How does a small protein grip a site that is part strand edge and part helix? The strand offers backbone hydrogen bonds amid charged and polar side chains, while the helix beside it presents a largely nonpolar face. That is the problem posed here by PurS, a subunit of phosphoribosylformylglycinamidine synthase from Lactobacillales.

Target sequence: MYLAKIKVTYKPSVLDPQGEVIKSALHRLDYETVEQVIQGKYFEVRLSADSLAAANGLVESMTEALLINQNTETYNYTVEEVEA

Starting minibinder, 90 residues: GRVMSEKDKKIMQKVLGKKTLIKIVEEMKKFSSDFSPGDMVEIIFKKDGKKYSLVFIFLEGELPLELLENDELIAELFADNFDELLDFLN

In silico complex, binder last:
Amino acid sequence: MYLAKIKVTYKPSVLDPQGEVIKSALHRLDYETVEQVIQGKYFEVRLSADSLAAANGLVESMTEALLINQNTETYNYTVEEVEA
Amino acid sequence: GRVMSEKDKKIMQKVLGKKTLIKIVEEMKKFSSDFSPGDMVEIIFKKDGKKYSLVFIFLEGELPLELLENDELIAELFADNFDELLDFLN
């Protein structure tokens, strides 16, 4: 049994109004070193696979097919073996 | 419930400063009604020539907080909500 933790964010060039609102609030609090605030989605997926390499392949395939719009979003993930 | 790590708190405080970390968490609490389970917010800043990301992950009954340095996870706090997180940081 594997647990995948998947983070999906807008690409840096994509408009993110909520991110801009939060960034502005942080700048008003004098945290001007904040360069960007990005809104995203977080997924946890439990899956069966024959190996870690197989689990990685399934996560990549599923994410790219179902969880992101590849035109506007990017993702990163981790996979770890867990108890069933 | 996972136990929040004092080691990871100290790492975050070293990078951001205790007061700064608390103020950022307080400000994010004000925005919390805008987010649902499955949402996350990544705050990107630079310090000492390094890229840092402070990541708020909104889950049902959980509020993981991550700190990444040059895209590598270096600290993580597993709070149930903003009030528990702030209590731990103060």
């Amino acid at each position: 049994m594997y647990l995948a933790k998947i983070k999906v964010t807008y690409k840096p060039s994509v408009l993110d109004p909520q991110g801009e609102v939060i960034k502005s609030a942080l700048h008003r609090l004098d945290y001007e070193t904040v360069e960007q605030v990005i809104q995203g989605k977080y997924f946890e997926v439990r899956l069966s696979a024959d190996s870690l390499a197989a689990a990685n392949g399934l996560v990549e395939s599923m994410t790219e097919a179902l969880l992101i719009n590849q035109n506007t979003e990017t993702y990163n993930y981790t996979v770890e073996e867990v108890e069933a | 419930g996972r136990v929040m790590s004092e080691k990871d708190k100290k790492i975050m405080q070293k990078v951001l400063g205790k007061k700064t970390l608390i103020k950022i968490v307080e400000e994010m609490k004000k925005f919390s009604s805008d987010f649902s389970p499955g949402d996350m917010v990544e705050i990107i800043f630079k310090k000492d020539g390094k890229k840092y990301s402070l990541v708020f992950i909104f889950l049902e009954g959980e509020l993981p907080l991550e700190l990444l340095e040059n895209d590598e996870l270096i600290a993580e706090l597993f709070a149930d909500n903003f009030d528990e997180l702030l209590d731990f940081l103060n």

All structures and binding effects below are predicted by computer, and none has been measured. Each round makes one or two swaps in the template, meaning the best design so far.

## Round 1: M40E

Problem: Met40, in the binder's first strand, pairs its backbone with target Gly40 and rests against Lys7, Lys41 and Tyr42. What does M40E do?

Solution: Predicted binding is much weaker, so the template stays. Glu40 cannot be placed reliably. Despite the nearby lysines, this spot probably needs nonpolar bulk.

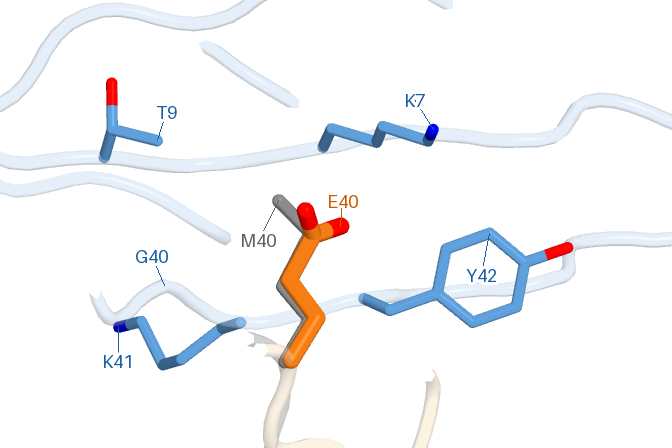
M40E, with the old side chain in gray, the new one in orange, and target residues including Lys7, Lys41 and Tyr42 in blue. These views use one predicted model apiece and draw its polar contacts as dashes; the description keeps to bonds found in a majority of the models.

## Round 2: M40F

Problem: What if M40F puts a ring in that same spot, between target Lys7 and Tyr42?

Solution: The swap is predicted to be harmless but is not kept. Phe40 retains methionine's contacts and adds target Thr9, suggesting that either large nonpolar side chain serves.

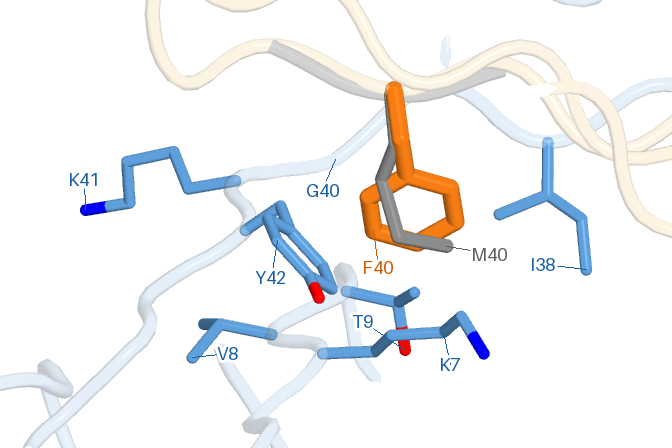
M40F among target Lys7, Thr9, Lys41 and Tyr42.

## Round 3: F45T

Problem: Further along the strand, binder Phe45 only grazes target Thr33, Val34 and Glu35. How does F45T fare?

Solution: Predicted binding is about the same, and Phe45 stays. Threonine hydrogen-bonds to the backbone and side chain of target Thr33, perhaps merely replacing bonds to water.

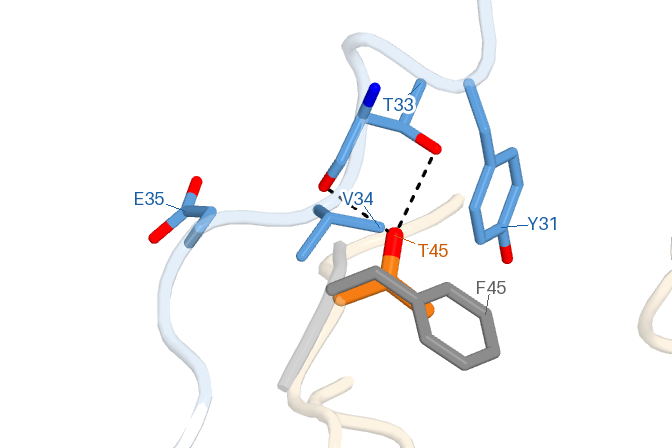
F45T beside target Thr33, Val34 and Glu35.

## Round 4: G38Y

Problem: Binder Gly38, early in that strand, pairs its backbone with target Tyr42. What comes of adding a side chain through G38Y?

Solution: The swap is predicted to be neutral and is set aside. Tyr38 keeps the pairing and touches target Phe43, but binder Leu59 leaves target Tyr42, possibly an even trade.

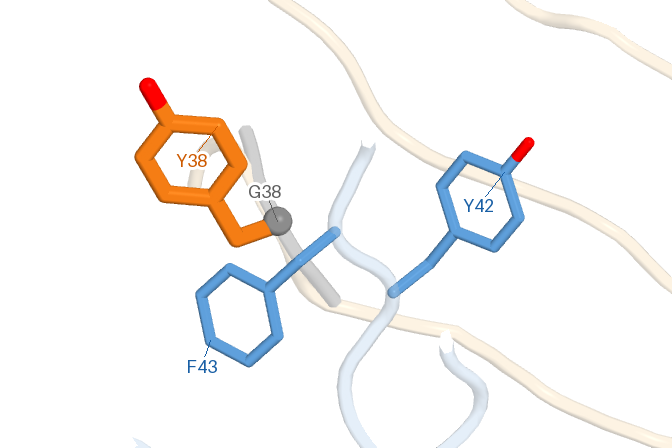
G38Y beside target Tyr42 and Phe43.

## Round 5: E42I

Problem: In mid-strand, binder Glu42 makes a backbone hydrogen bond with target Ile38. Does E42I matter?

Solution: Predicted binding is stronger, and Ile42 enters the template. The contacts are unchanged and do not explain the gain. Isoleucine's preference for strands may steady the pairing.

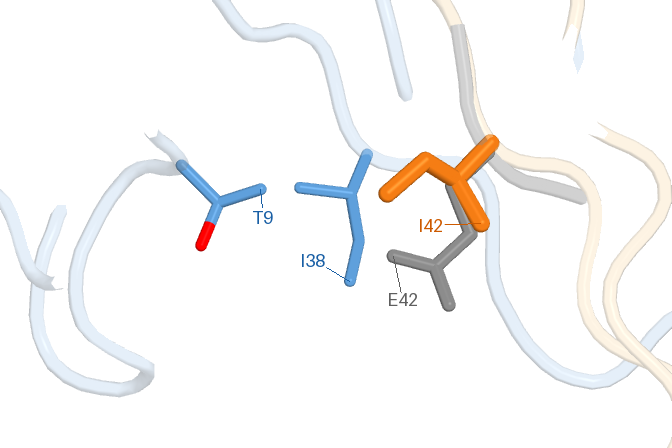
E42I near target Thr9 and Ile38.

## Round 6: E27D

Problem: Glu27, in the binder's second helix, lies against target Ala25, Leu26 and Leu29. What happens when E27D shortens it?

Solution: The swap is predicted to stabilize the complex and is kept. Asp27 touches target Leu29 and hydrogen-bonds to Tyr31, while binder Lys23 gains bonds to that tyrosine and the Leu29 backbone. This network apparently outweighs packing lost by binder Thr20, Met28 and Phe31.

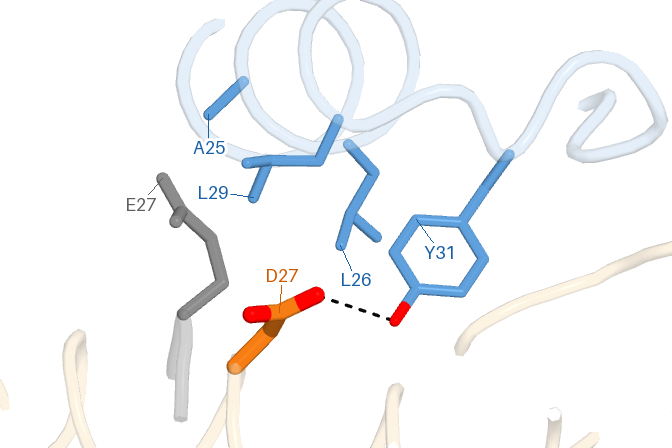
E27D with target Ala25, Leu26, Leu29 and Tyr31.

## Round 7: V41K

Problem: Val41 reaches from the binder's first strand to Ile22 on the target helix. What follows from V41K?

Solution: It is predicted to be very harmful and is dropped. Lys41 still touches Ile22 and hydrogen-bonds to target Gln18 and Gln39, but binder Phe35 loses its Ile22 contact. Partly burying a charge probably costs more than the bonds repay.

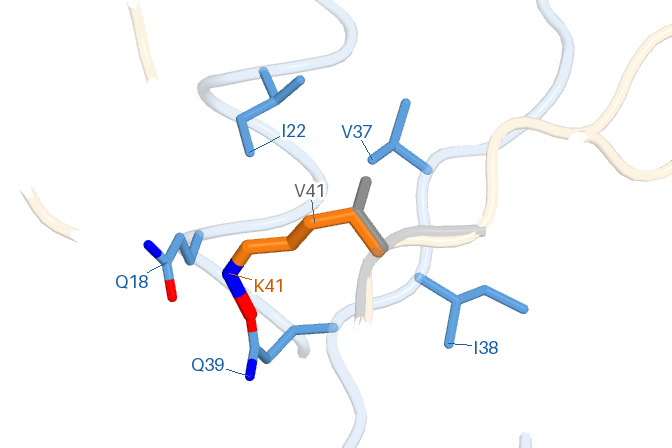
V41K among target Gln18, Ile22 and Gln39.

## Round 8: D27N

Problem: Binder Asp27 touches target Leu29 and bonds to Tyr31. How does D27N, similar in shape but uncharged, compare?

Solution: Predicted binding is far weaker, so Asp27 remains. Asn27 settles against target Leu26 and Leu29, and both it and binder Lys23 lack bonds to Tyr31. Since glutamate also trails aspartate, the network seems to need both charge and short reach.

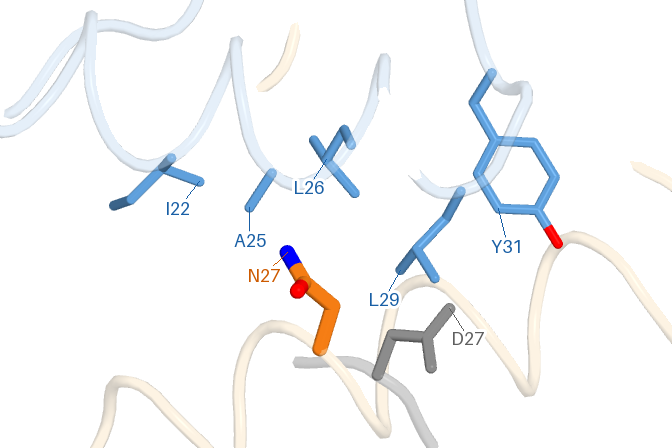
D27N with target Leu26, Leu29 and Tyr31.

## Round 9: K23Y

Problem: One helical turn from Asp27, binder Lys23 hydrogen-bonds to target Tyr31 and the Leu29 backbone. What is the effect of K23Y?

Solution: The swap is predicted to destabilize the complex greatly and is discarded. Tyr23 finds no lasting contact, and binder Ile24 and Asp27 lose their bonds to target Tyr31. Lysine likely holds this cluster together.

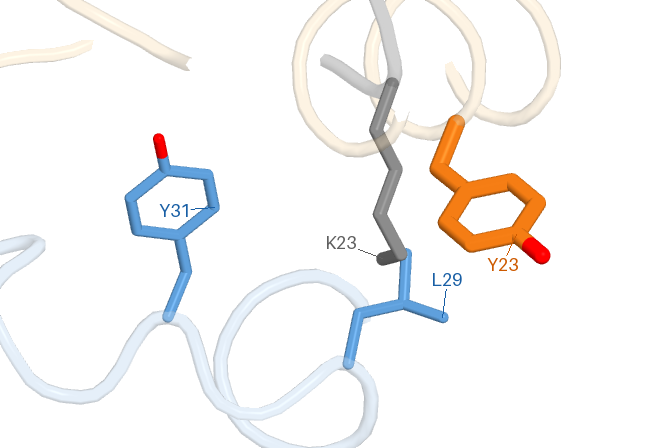
K23Y near target Leu29 and Tyr31.

## Round 10: E66R

Problem: Glu66, in the binder's third strand, forms a salt bridge with target Lys7. What does E66R bring?

Solution: Predicted binding is weaker, and Glu66 stays. Arg66 hydrogen-bonds to target Tyr42 but sits near Lys5 and Lys7, so repulsion probably replaces attraction.

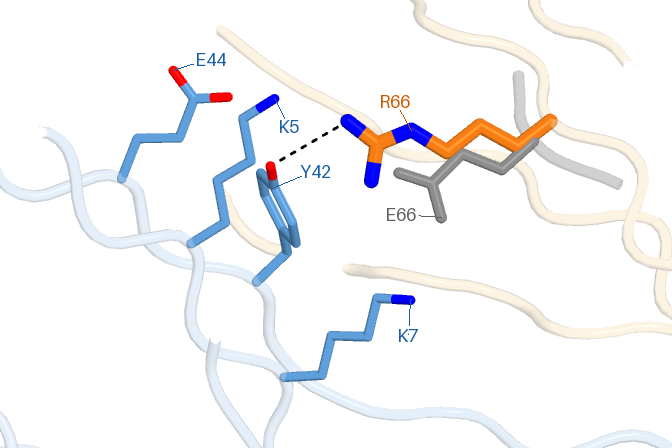
E66R with target Lys5, Lys7 and Tyr42.

## Round 11: F35L and L59M

Problem: Phe35, in a binder loop, touches target Ile22, and Leu59, in the binder's second strand, touches target Tyr42. How do F35L and L59M fare together?

Solution: The pair is predicted to be harmful, and neither is kept. Leu35 only brushes target Gln39, while Met59 contacts target Tyr42 and Glu44. Lost cover over Ile22 is a plausible cause, though neither swap is tested alone.

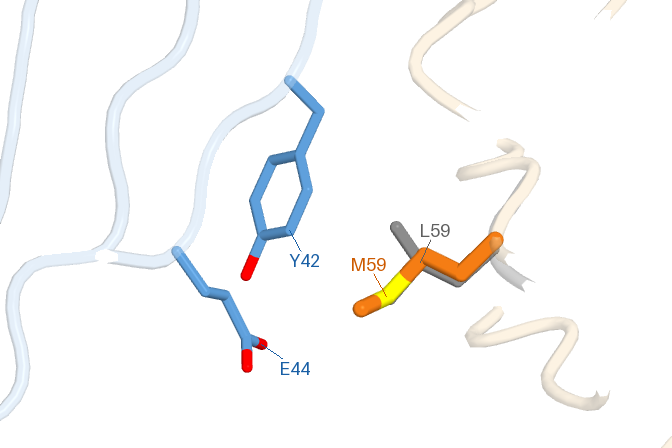
L59M beside target Tyr42 and Glu44.

## Round 12: K46H

Problem: Late in the first strand, binder Lys46 lies against target Glu35 and forms a salt bridge with it. What does K46H change?

Solution: Predicted binding is much weaker, leaving the template as it is. His46 hydrogen-bonds to Glu35, but the bridge is gone, and binder Lys23 loses bonds to target Leu29 and Tyr31. Shorter and mostly neutral, histidine probably complements the acid less well.

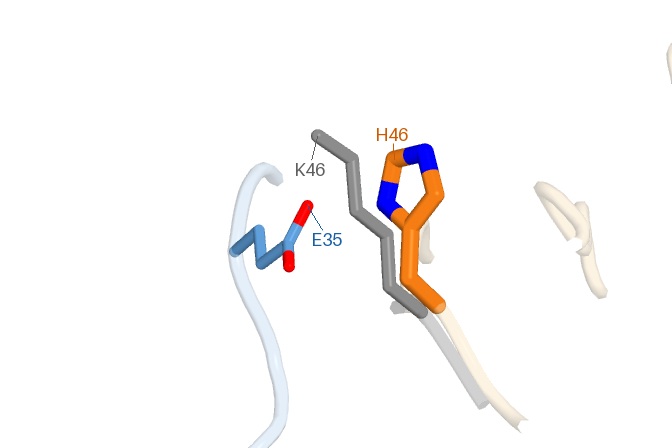
K46H beside target Glu35.

## Round 13: F31Y

Problem: Phe31, in the binder's second helix, covers target Ala25 and Leu26. What happens when F31Y adds a hydroxyl?

Solution: This is predicted to be very harmful, so phenylalanine stays. The new ring keeps only Ala25, and binder Lys23 and Asp27 lose contacts with target Tyr31. The hydroxyl may fit poorly on this nonpolar patch and shift the helix.

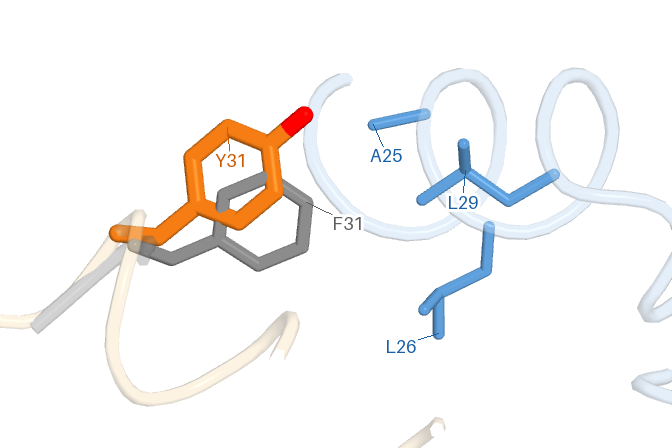
F31Y against target Ala25, Leu26 and Leu29.

## Round 14: D39E and V41I

Problem: In the first strand, binder Asp39 skims target Gln39 and Gly40, and binder Val41 touches target Ile22. What if D39E and V41I each add a carbon?

Solution: The pair is predicted to be helpful, and both join the template. Glu39 hydrogen-bonds to target Gln39, Ile41 meets target Ile22 and Gln39, and binder Met40 regains contact with target Tyr42. Extra reach likely improves the fit, but the credit cannot be divided.

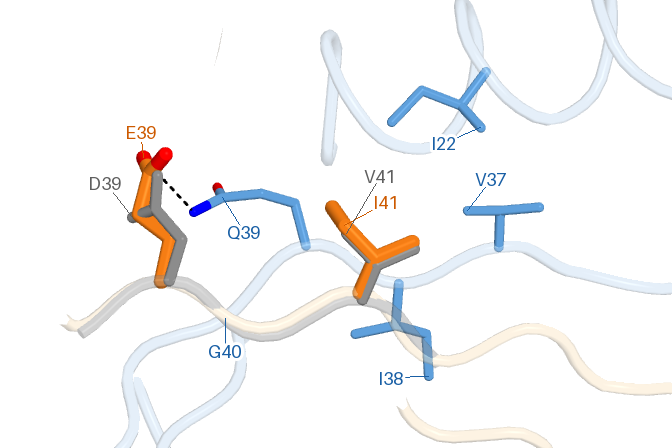
V41I and D39E with target Ile22, Gln39 and Gly40.

## Round 15: F31S and L59I

Problem: Binder Phe31 now spans target Ile22, Ala25 and Leu26, while binder Leu59 rests on target Tyr42. What do F31S and L59I do?

Solution: Predicted binding is far weaker, and both are dropped. Ile59 still meets Tyr42, but Ser31 has no stable partner, and the network around target Tyr31 frays. Losing the ring is the likelier cause, although this round does not isolate it.

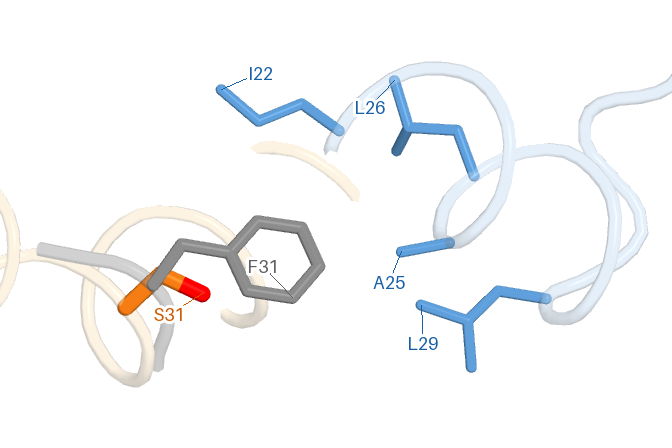
F31S facing target Ile22, Ala25 and Leu26.

## Round 16: E39Y and E66K

Problem: Binder Glu39 bonds to target Gln39, and binder Glu66 pairs with target Lys7. What results from E39Y with E66K?

Solution: Together they are predicted to destabilize the complex, so the template stands. Tyr39 touches Gln39 without the hydrogen bond, Lys66 faces the like-charged Lys7, and binder Met40 loses target Lys41 and Tyr42. Either swap could be responsible.

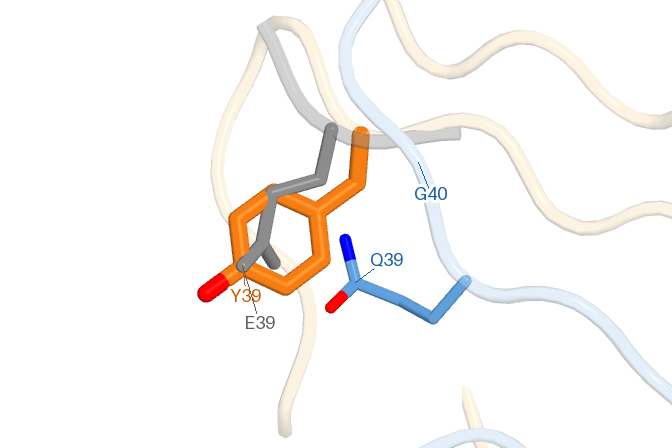
E39Y beside target Gln39 and Gly40.

## Round 17: E39D and E66A

Problem: The same binder glutamates still engage target Gln39 and Lys7. What if E39D and E66A shorten them?

Solution: Predicted binding is weaker, and neither is adopted. Asp39 hardly reaches the target, Ala66 makes no lasting contact, and binder Met40 again loses target Lys41 and Tyr42. Both missing polar interactions may contribute.

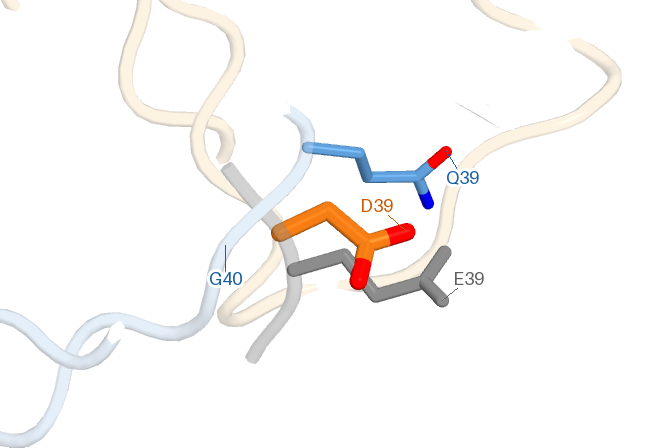
E39D beside target Gln39 and Gly40.

## What this target wants

The best design comes from round 14 and carries E27D, D39E, V41I and E42I. Its predicted binding is much stronger than the starting design's, and its interface is modelled with confidence.

Final sequence: GRVMSEKDKKIMQKVLGKKTLIKIVEDMKKFSSDFSPGEMIIIIFKKDGKKYSLVFIFLEGELPLELLENDELIAELFADNFDELLDFLN

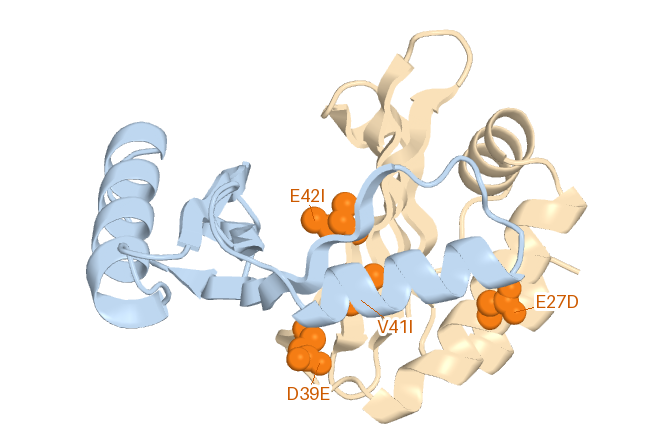
The final complex, with the target pale blue, the binder pale orange, and side chains that differ from the start as orange spheres.

The predictions favor a binder strand that pairs with the target backbone from Glu35 to Tyr42. They prefer methionine or phenylalanine at binder position 40, isoleucine at 42, and Glu39 together with Ile41. Binder Ile43, Ile44 and Ile57 add packing but are untested, while positions 38 and 45 tolerate the swaps tried. On the flanks, opposite charges are favored: binder Lys46 by target Glu35, and binder Glu66 by target Lys7.

Against the target helix, the predictions favor binder Phe31 and probably Phe35 for nonpolar cover, with binder Lys23 and Asp27 hydrogen-bonding to target Tyr31. In the binder, they argue against glutamate at 40, lysine at 41, polar groups at 31 and positive charge at 66, and against assuming that a near match, such as Asn27 or His46, will serve as well.